The target is a bacterial NlpC/P60 family protein.

Target sequence (possibly a single domain of the protein): MQAVEGAKVDYKDDFSNVRPGDLLFFGEKKISHVAISLGGKDYIHQSGDVHINSFDPNTQNYNEKNHKKLKAVRRFF

Starting nanobody, with residues numbered sequentially along the chain: QVQLVESGGGLVQPGRSLRLSCAASGYTISGEPVAWYRQAPGKQRELVASIFGSGYTYYADSVKGRFTISRDNGKNTVYLQMNSLKPEDTAVYYCNVQLPGYWGQGTQVTVSS

In silico complex, binder last:
Amino acid sequence: MQAVEGAKVDYKDDFSNVRPGDLLFFGEKKISHVAISLGGKDYIHQSGDVHINSFDPNTQNYNEKNHKKLKAVRRFF
Amino acid sequence: QVQLVESGGGLVQPGRSLRLSCAASGYTISGEPVAWYRQAPGKQRELVASIFGSGYTYYADSVKGRFTISRDNGKNTVYLQMNSLKPEDTAVYYCNVQLPGYWGQGTQVTVSS
Repeated sequence: MQAVEGAKVDYKDDFSNVRPGDLLFFGEKKISHVAISLGGKDYIHQSGDVHINSFDPNTQNYNEKNHKKLKAVRRFF
Repeated sequence: QVQLVESGGGLVQPGRSLRLSCAASGYTISGEPVAWYRQAPGKQRELVASIFGSGYTYYADSVKGRFTISRDNGKNTVYLQMNSLKPEDTAVYYCNVQLPGYWGQGTQVTVSS
């Protein structure tokens, strides 16, 4: 059960399929960062300090760097 | 070899408490985000609580005020104190270290009268 690969989540442009607890994988060539979804476009992660960020570009907590690096959303069963 | 071992599950009556442990070996979890998930039969795993290296905690709405996640770095262990248990808390509880993506084998919690 260690290192179990979760099911792919098709998060679409609006992230409507993303549920709290889904894992968000960020990177360029390799995955370098992981966050926990809070549902929809909101997520919590540790990057130095703990941050709550959003994929909604109209919010103050939008993180464009993370958004561009989002590679996969996974859900574990 | 990295292992996460959950323990402390059991059968309890509604309103009672349990304390779950997630002991790590082969990997130091101090400073790492660690989370508890749960999975009821026939359902997807859902996030329950997370603790971050800073000590910041996050809880799912369904458990806020009843569950407390904590960490003992000296024992390389994360805990989930579960108070005021309800039948809907019945599930296998898993701990997770996000990167490189370690999961334990789970511990069963059953809340039934």

Nothing here has been measured: all structures and all effects on binding are a model's predictions.

## Variant 1: Ser54Lys and Tyr58Leu

Ser54Lys and Tyr58Leu, both in CDR2, give a better predicted binder than the starting design. Ser54 only grazes the target's Gln46 and Val50, whereas the longer, positively charged lysine forms a salt bridge with the target's Asp49. At position 58, tyrosine rests against the target's Leu38, and leucine meets its Ile44 instead. Either the charge pairing or the new hydrophobic fit could account for the gain. Both edits are carried forward.

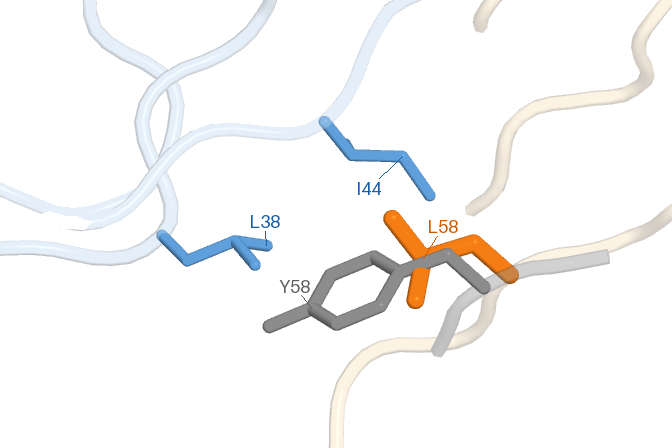
Tyr58Leu beside the target's Leu38 and Ile44, with the old side chain in gray, the new one in orange and target residues in blue. These views use one predicted model apiece and draw its polar contacts as dashes; only those that persist from model to model count as bonds in the text.

## Variant 2: Tyr56Phe and Leu58Tyr

Together, the CDR2 edits Tyr56Phe and Leu58Tyr are predicted to be harmful. Phe56 lacks tyrosine's hydroxyl but keeps its contacts with the target's Ile44 and Val50. The restored Tyr58 leaves Ile44 and returns to the target's Leu38. Elsewhere, the binder's Arg45 loses a backbone-to-backbone hydrogen bond with the target's Phe76. The contacts cast more suspicion on position 58, though the edits are not separated here. Neither is kept.

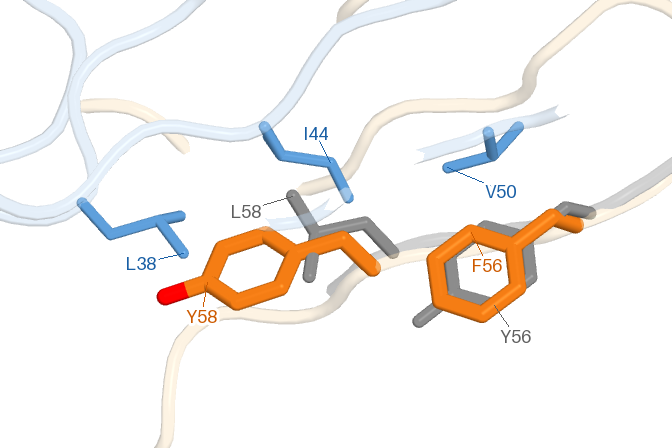
Tyr56Phe and Leu58Tyr with the target's Leu38, Ile44 and Val50.

## Variant 3: Ser50Thr

Ser50Thr in CDR2 yields a poorer predicted binder than the best design so far. Serine makes only slight contact with the target's Ile36, and threonine, with its extra methyl group, sits against it. That would normally suit a hydrophobic neighbor, so the contacts do not explain the loss. Ser50 stays.

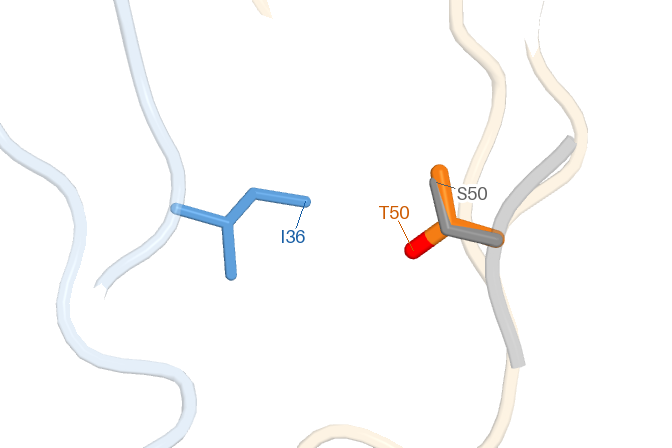
Ser50Thr next to the target's Ile36.

## Variant 4: Phe52Trp

Phe52Trp, also in CDR2, is predicted to be helpful. Phenylalanine lies against the target's Ile44, His45 and Val50. Tryptophan keeps these partners and extends to the target's Ile36 and Gln46. All of them belong to strands, and the broader indole ring probably covers this largely hydrophobic surface more completely. Trp52 joins the best design so far.

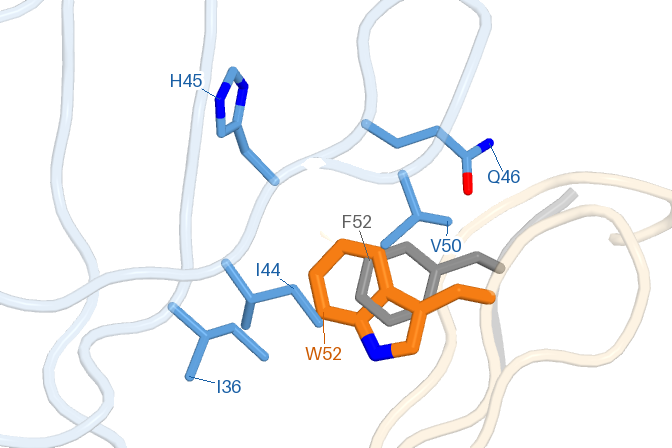
Phe52Trp among the target's Ile36, Ile44, His45, Gln46 and Val50.

## Variant 5: Gln98Gly

With Gln98Gly in CDR3, the nanobody is a better predicted binder. Glutamine lies against the target's Val34 and Ile36, while glycine has no lasting contact with the target. Its neighbors gain, however: the binder's Leu99 now reaches Ile36, and Pro100 settles against the target's Phe25. Elsewhere, the binder's Pro33 loses touch with the target's Gln46, and the binder's Gln39 with the target's Phe77.

A likely reading is that removing a polar side chain from a hydrophobic patch, and freeing the backbone, lets better-suited residues move in. The edit is kept.

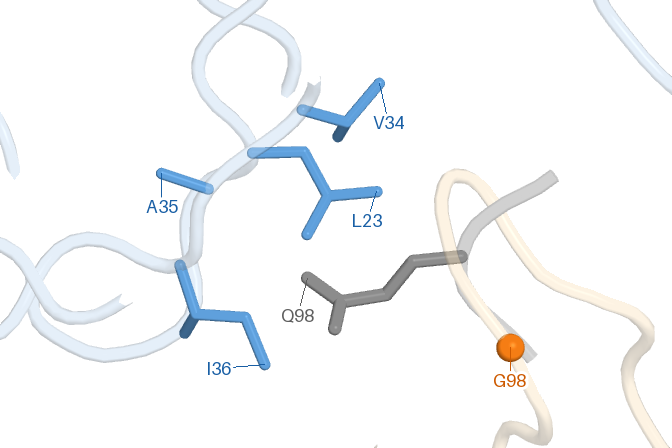
Gln98Gly near the target's Leu23, Val34, Ala35 and Ile36.

## Variant 6: Tyr56Phe and Leu58Ile

The CDR2 pair Tyr56Phe and Leu58Ile is predicted to be harmless, but no improvement. Phe56 stays on the target's Ile44 and Val50 and adds its Ile52. Leu58 by now touches both Leu38 and Ile44 of the target, and isoleucine retains only Ile44. The binder's Gln44 also gains a hydrogen bond to the target's Arg75.

Small gains and losses may cancel. Since Phe56 is tolerated here, the return to Tyr58 looks the likelier cause of the loss in variant 2, although the surrounding design has changed. Tyr56 and Leu58 remain.

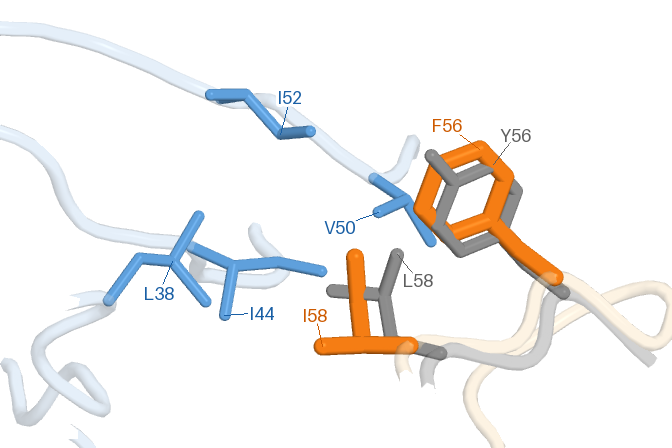
Tyr56Phe and Leu58Ile with the target's Leu38, Ile44, Val50 and Ile52.

## Variant 7: Gly31Thr

Gly31Thr in CDR1 leaves predicted binding essentially unchanged. Glycine hydrogen-bonds to the target's Gln46 through its backbone, and threonine does the same without adding a contact. A bond made by the main chain can survive a change of side chain, which probably explains the tolerance. The best design so far keeps Gly31.

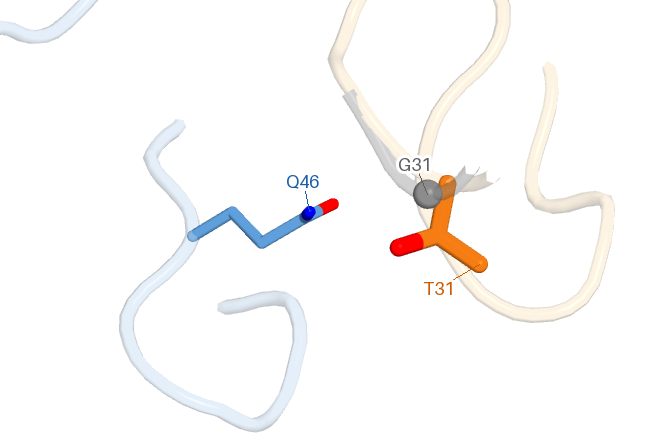
Gly31Thr and the target's Gln46.

## Variant 8: Leu99Ser

Leu99Ser in CDR3 makes a much poorer predicted binder. Leucine nestles against the target's Val34 and Ile36, whereas serine just brushes Val34. Short and polar, it presumably leaves uncovered the nonpolar surface that leucine buries. This fits the idea that Gly98 helps partly by giving Leu99 better access. The edit is dropped.

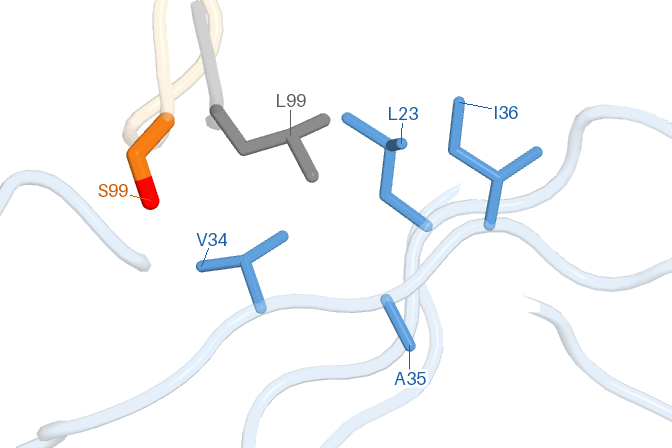
Leu99Ser near the target's Leu23, Val34, Ala35 and Ile36.

## Variant 9: Gly31Asn and Trp52Leu

Combining Gly31Asn in CDR1 with Trp52Leu in CDR2 is predicted to be very harmful. Beforehand, Gly31 makes its backbone hydrogen bond to the target's Gln46, and Trp52 spans the target's surface from Ile36 to Val50. The variant cannot be placed reliably on the target, so its contacts are unknown. Losing the large ring is a plausible cause, but this pair alone cannot establish that. Both edits are discarded.

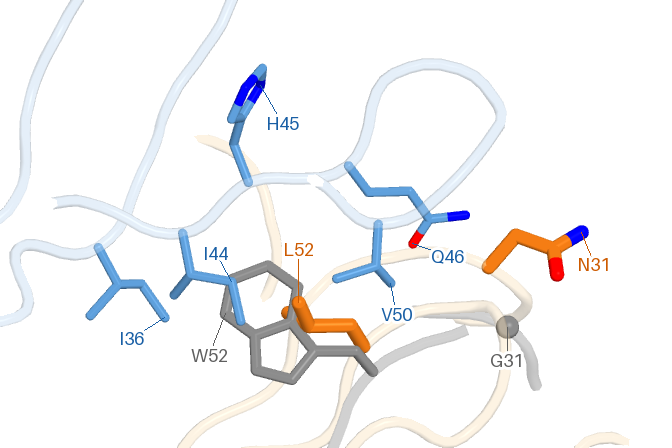
Trp52Leu and Gly31Asn, shown with the target's Ile36, Ile44, His45, Gln46 and Val50.

## Variant 10: Gly31Asn

On its own, Gly31Asn is predicted to be neutral. Asparagine preserves the backbone hydrogen bond to the target's Gln46, just as threonine does. The binder's Leu47 picks up the target's Pro20, and the binder's Tyr56 the target's Ile52, with no clear net benefit. This tolerance points to Trp52Leu as the main source of the damage in variant 9. The best design so far is unchanged.

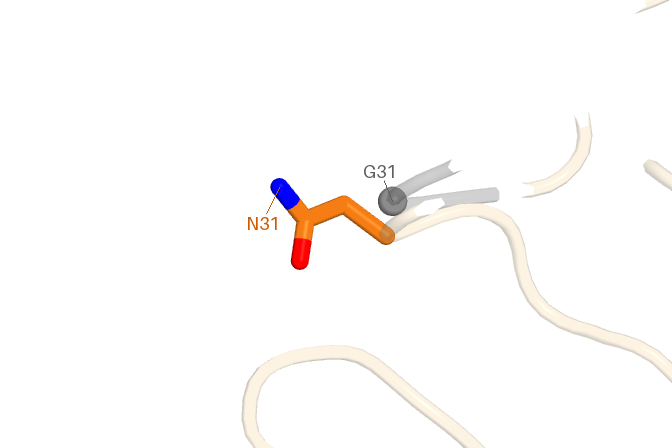
Gly31Asn, with no target residue close enough to be drawn.

## Variant 11: Leu58Lys

The CDR2 edit Leu58Lys produces a far poorer predicted binder. Leucine sits against the target's Leu38 and Ile44, and with lysine the model finds no trustworthy binding arrangement. Those hydrophobic side chains offer nothing to balance a positive charge, so burying one there is probably costly. By contrast, Lys54 in the same loop has an acidic partner in the target's Asp49. Leu58 is retained.

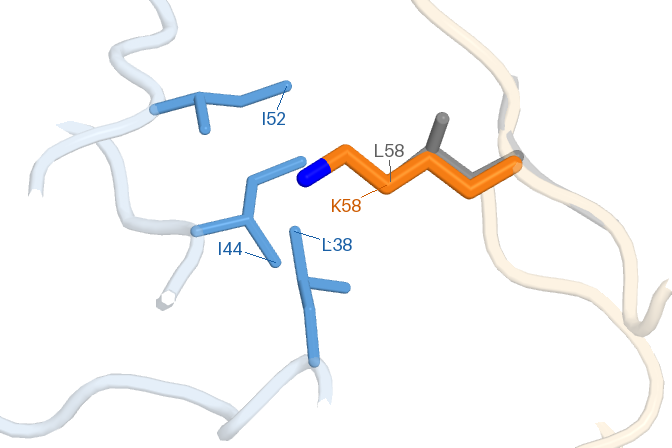
Leu58Lys, with the variant laid onto the earlier design's pose, beside the target's Leu38, Ile44 and Ile52.

## Variant 12: Gly53Ile

Gly53Ile in CDR2 is predicted to be helpful. Glycine offers only a backbone hydrogen bond to the target's Gln46. Isoleucine keeps that bond and lays its side chain against the target's Gln46 and Asp49, while the binder's Pro33 regains its contact with Gln46. Polar residues have nonpolar carbon stems, and isoleucine seems to fill unused space alongside them. The edit is carried forward.

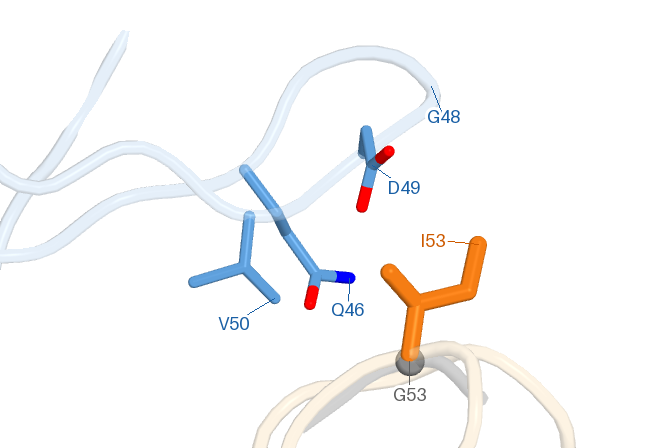
Gly53Ile with the target's Gln46, Gly48, Asp49 and Val50.

## Variant 13: Pro33Asp

Pro33Asp in CDR1 is predicted to be strongly harmful. Proline rests against the target's Gln46, but the aspartate variant has no dependable modelled position on the target. The edit both removes a ring that restrains the loop and puts a negative charge where a nonpolar contact was. Either might be responsible, and there are no new contacts to decide between them. Pro33 stays.

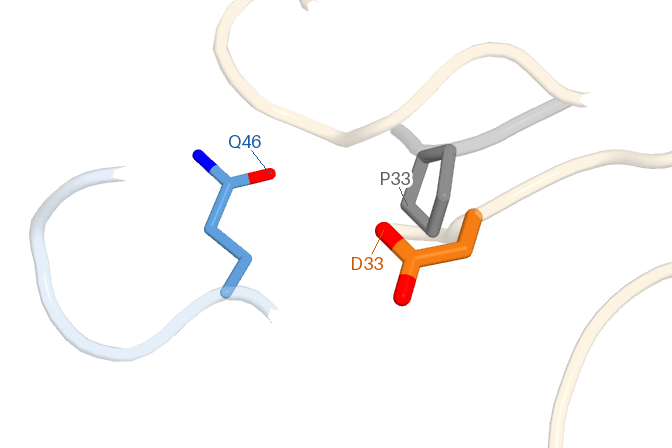
Pro33Asp beside the target's Gln46.

## Variant 14: Glu32Ala and Pro100Met

Glu32Ala in CDR1 and Pro100Met in CDR3 together give a poorer predicted binder. Position 32 only skims the target's Gln46, whichever residue it holds. Pro100 sits against the target's Phe25, while methionine loses that contact and merely grazes its Val34. The binder's Leu47 and Leu99 gain the target's Ile36 and Ala35, respectively, and the binder's Leu58 loses the target's Leu38.

Proline's compact ring may fit Phe25 better than a flexible chain does, but an effect of Glu32Ala cannot be excluded. Neither edit is adopted.

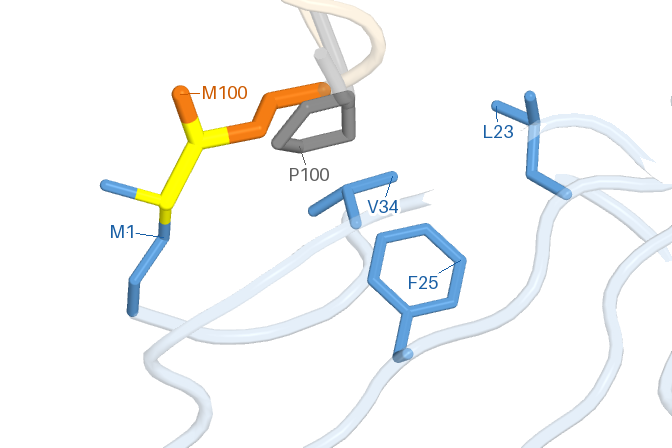
Pro100Met near the target's Met1, Leu23, Phe25 and Val34.

## Variant 15: Trp52Phe and Ile53Gly

Reverting two CDR2 positions with Trp52Phe and Ile53Gly leaves a much poorer predicted binder. Phe52 holds the target's Ile44 and Val50 but gives up its Ile36, His45 and Gln46. Gly53 keeps the backbone hydrogen bond to Gln46 and loses the side-chain contacts with Gln46 and the target's Asp49. The binder's Pro33 also comes away from Gln46. The hydrogen bond apparently cannot compensate for so much lost packing. Trp52 and Ile53 are both retained.

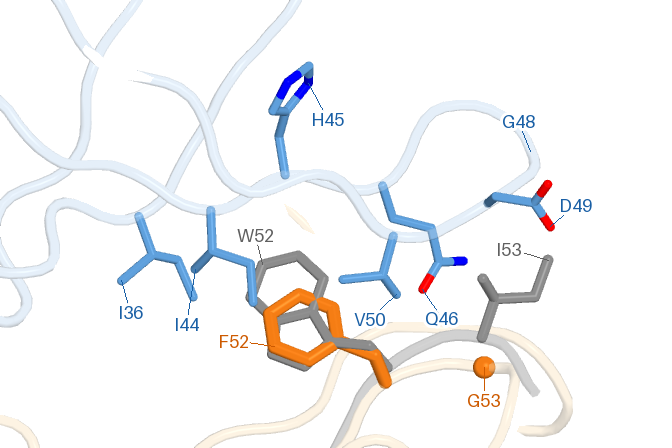
Trp52Phe and Ile53Gly with the target's Ile36, Ile44, His45, Gln46, Gly48, Asp49 and Val50.

## Variant 16: Trp52Val

Trp52Val is predicted to be very harmful. With valine replacing the ring that covers the target's Ile36, Ile44, His45, Gln46 and Val50, the model cannot settle on how the proteins meet. Valine is hydrophobic but small and, like leucine in variant 9, probably cannot span this surface. The edit is not kept.

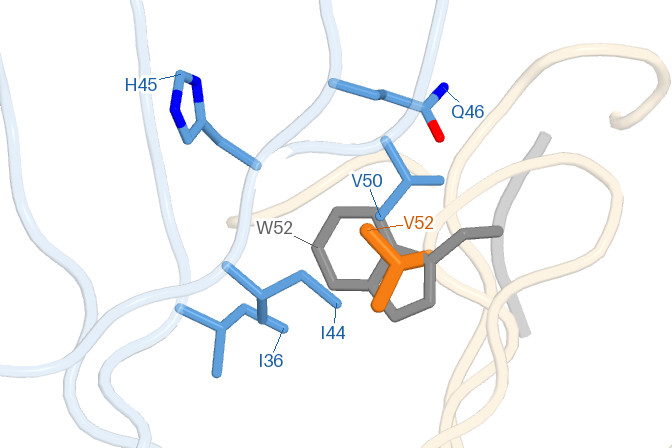
Trp52Val, with the variant laid onto the earlier design's pose, among the target's Ile36, Ile44, His45, Gln46 and Val50.

## Variant 17: Trp52Phe

Trp52Phe alone, with Ile53 in place, also makes a far poorer predicted binder. Phenylalanine reaches the target's Ile44, Gln46 and Val50 but misses the target's Ile36 and His45, which tryptophan covers. This reversion is therefore enough for a large loss without Ile53Gly. Together with variant 4, it suggests that the size of the ring matters as well as its aromatic character. Trp52 remains.

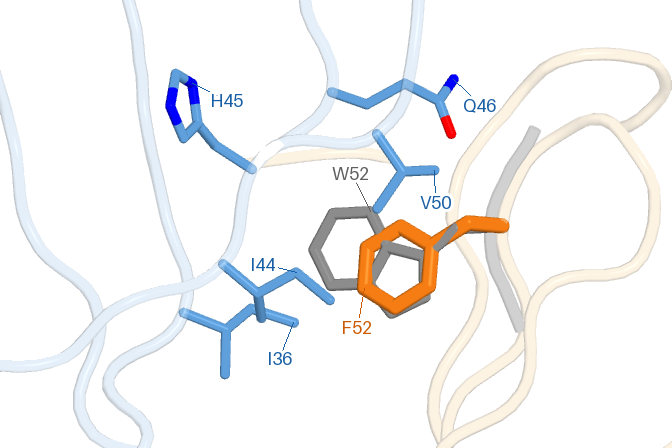
Trp52Phe among the target's Ile36, Ile44, His45, Gln46 and Val50.

## Variant 18: Ala35Arg and Pro100Leu

Ala35Arg in CDR1, paired with Pro100Leu in CDR3, is predicted to be strongly harmful. The binder's Ala35 has no stable target contact, and Pro100 lies against the target's Phe25. No reliable complex emerges for the variant. A bulky, charged arginine could crowd its neighbors, or losing proline could reshape CDR3, and the two effects cannot be told apart. Neither edit is carried forward.

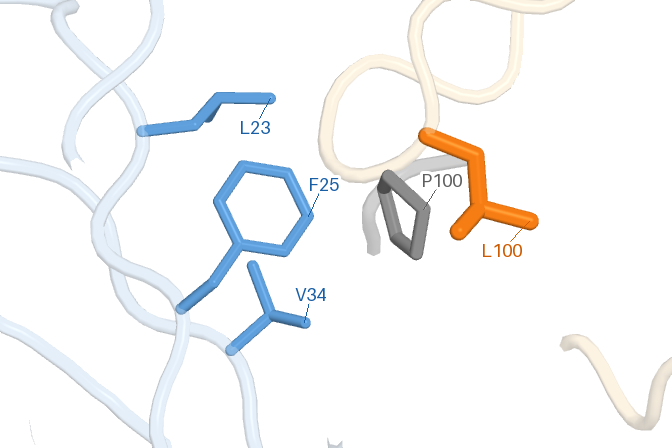
Pro100Leu near the target's Leu23, Phe25 and Val34.

## The resulting design

The best design overall is variant 12, which carries Phe52Trp, Gly53Ile, Ser54Lys, Tyr58Leu and Gln98Gly. It is a far better predicted binder than the starting nanobody, and its interface is modelled with confidence.

Final sequence: QVQLVESGGGLVQPGRSLRLSCAASGYTISGEPVAWYRQAPGKQRELVASIWIKGYTLYADSVKGRFTISRDNGKNTVYLQMNSLKPEDTAVYYCNVGLPGYWGQGTQVTVSS

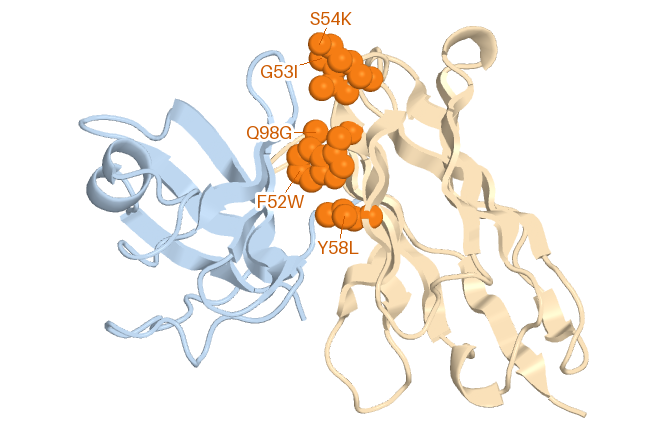
The whole final complex, with the target in pale blue, the binder in pale orange and the side chains that differ from the start as orange spheres.

## What this target wants from a binder

The predictions favor broad nonpolar coverage of the target's strands. In CDR2, that means tryptophan at position 52, spanning the target's Ile36, Ile44, His45, Gln46 and Val50. Beside it, they favor isoleucine at 53, against the target's Gln46 and Asp49, an aromatic ring at 56, and leucine or possibly isoleucine at 58, near the target's Ile44. Lysine at 54 pairs with Asp49, though its benefit is never separated from that of Leu58.

In CDR3, the favored arrangement is glycine at 98, leucine at 99 against the target's Val34 and Ile36, and probably proline at 100 against its Phe25. In CDR1, Pro33 is worth keeping, while position 31 binds through its backbone and accepts glycine, threonine or asparagine.

The framework supplies the remaining contacts, although no variant edits these residues. The binder's Tyr37 and Leu47 meet the target around Pro20 and Gly21, the binder's Gln44 hydrogen-bonds to the target's Arg19, and the binder's Gln44, Arg45 and Trp103 surround the target's Phe76 and Phe77.

The predictions argue against smaller side chains at binder position 52, lysine at 58, aspartate at 33, serine at 99 and threonine at 50. More broadly, they favor keeping charged and polar side chains off the target's hydrophobic patches, and placing a charge where it has a partner.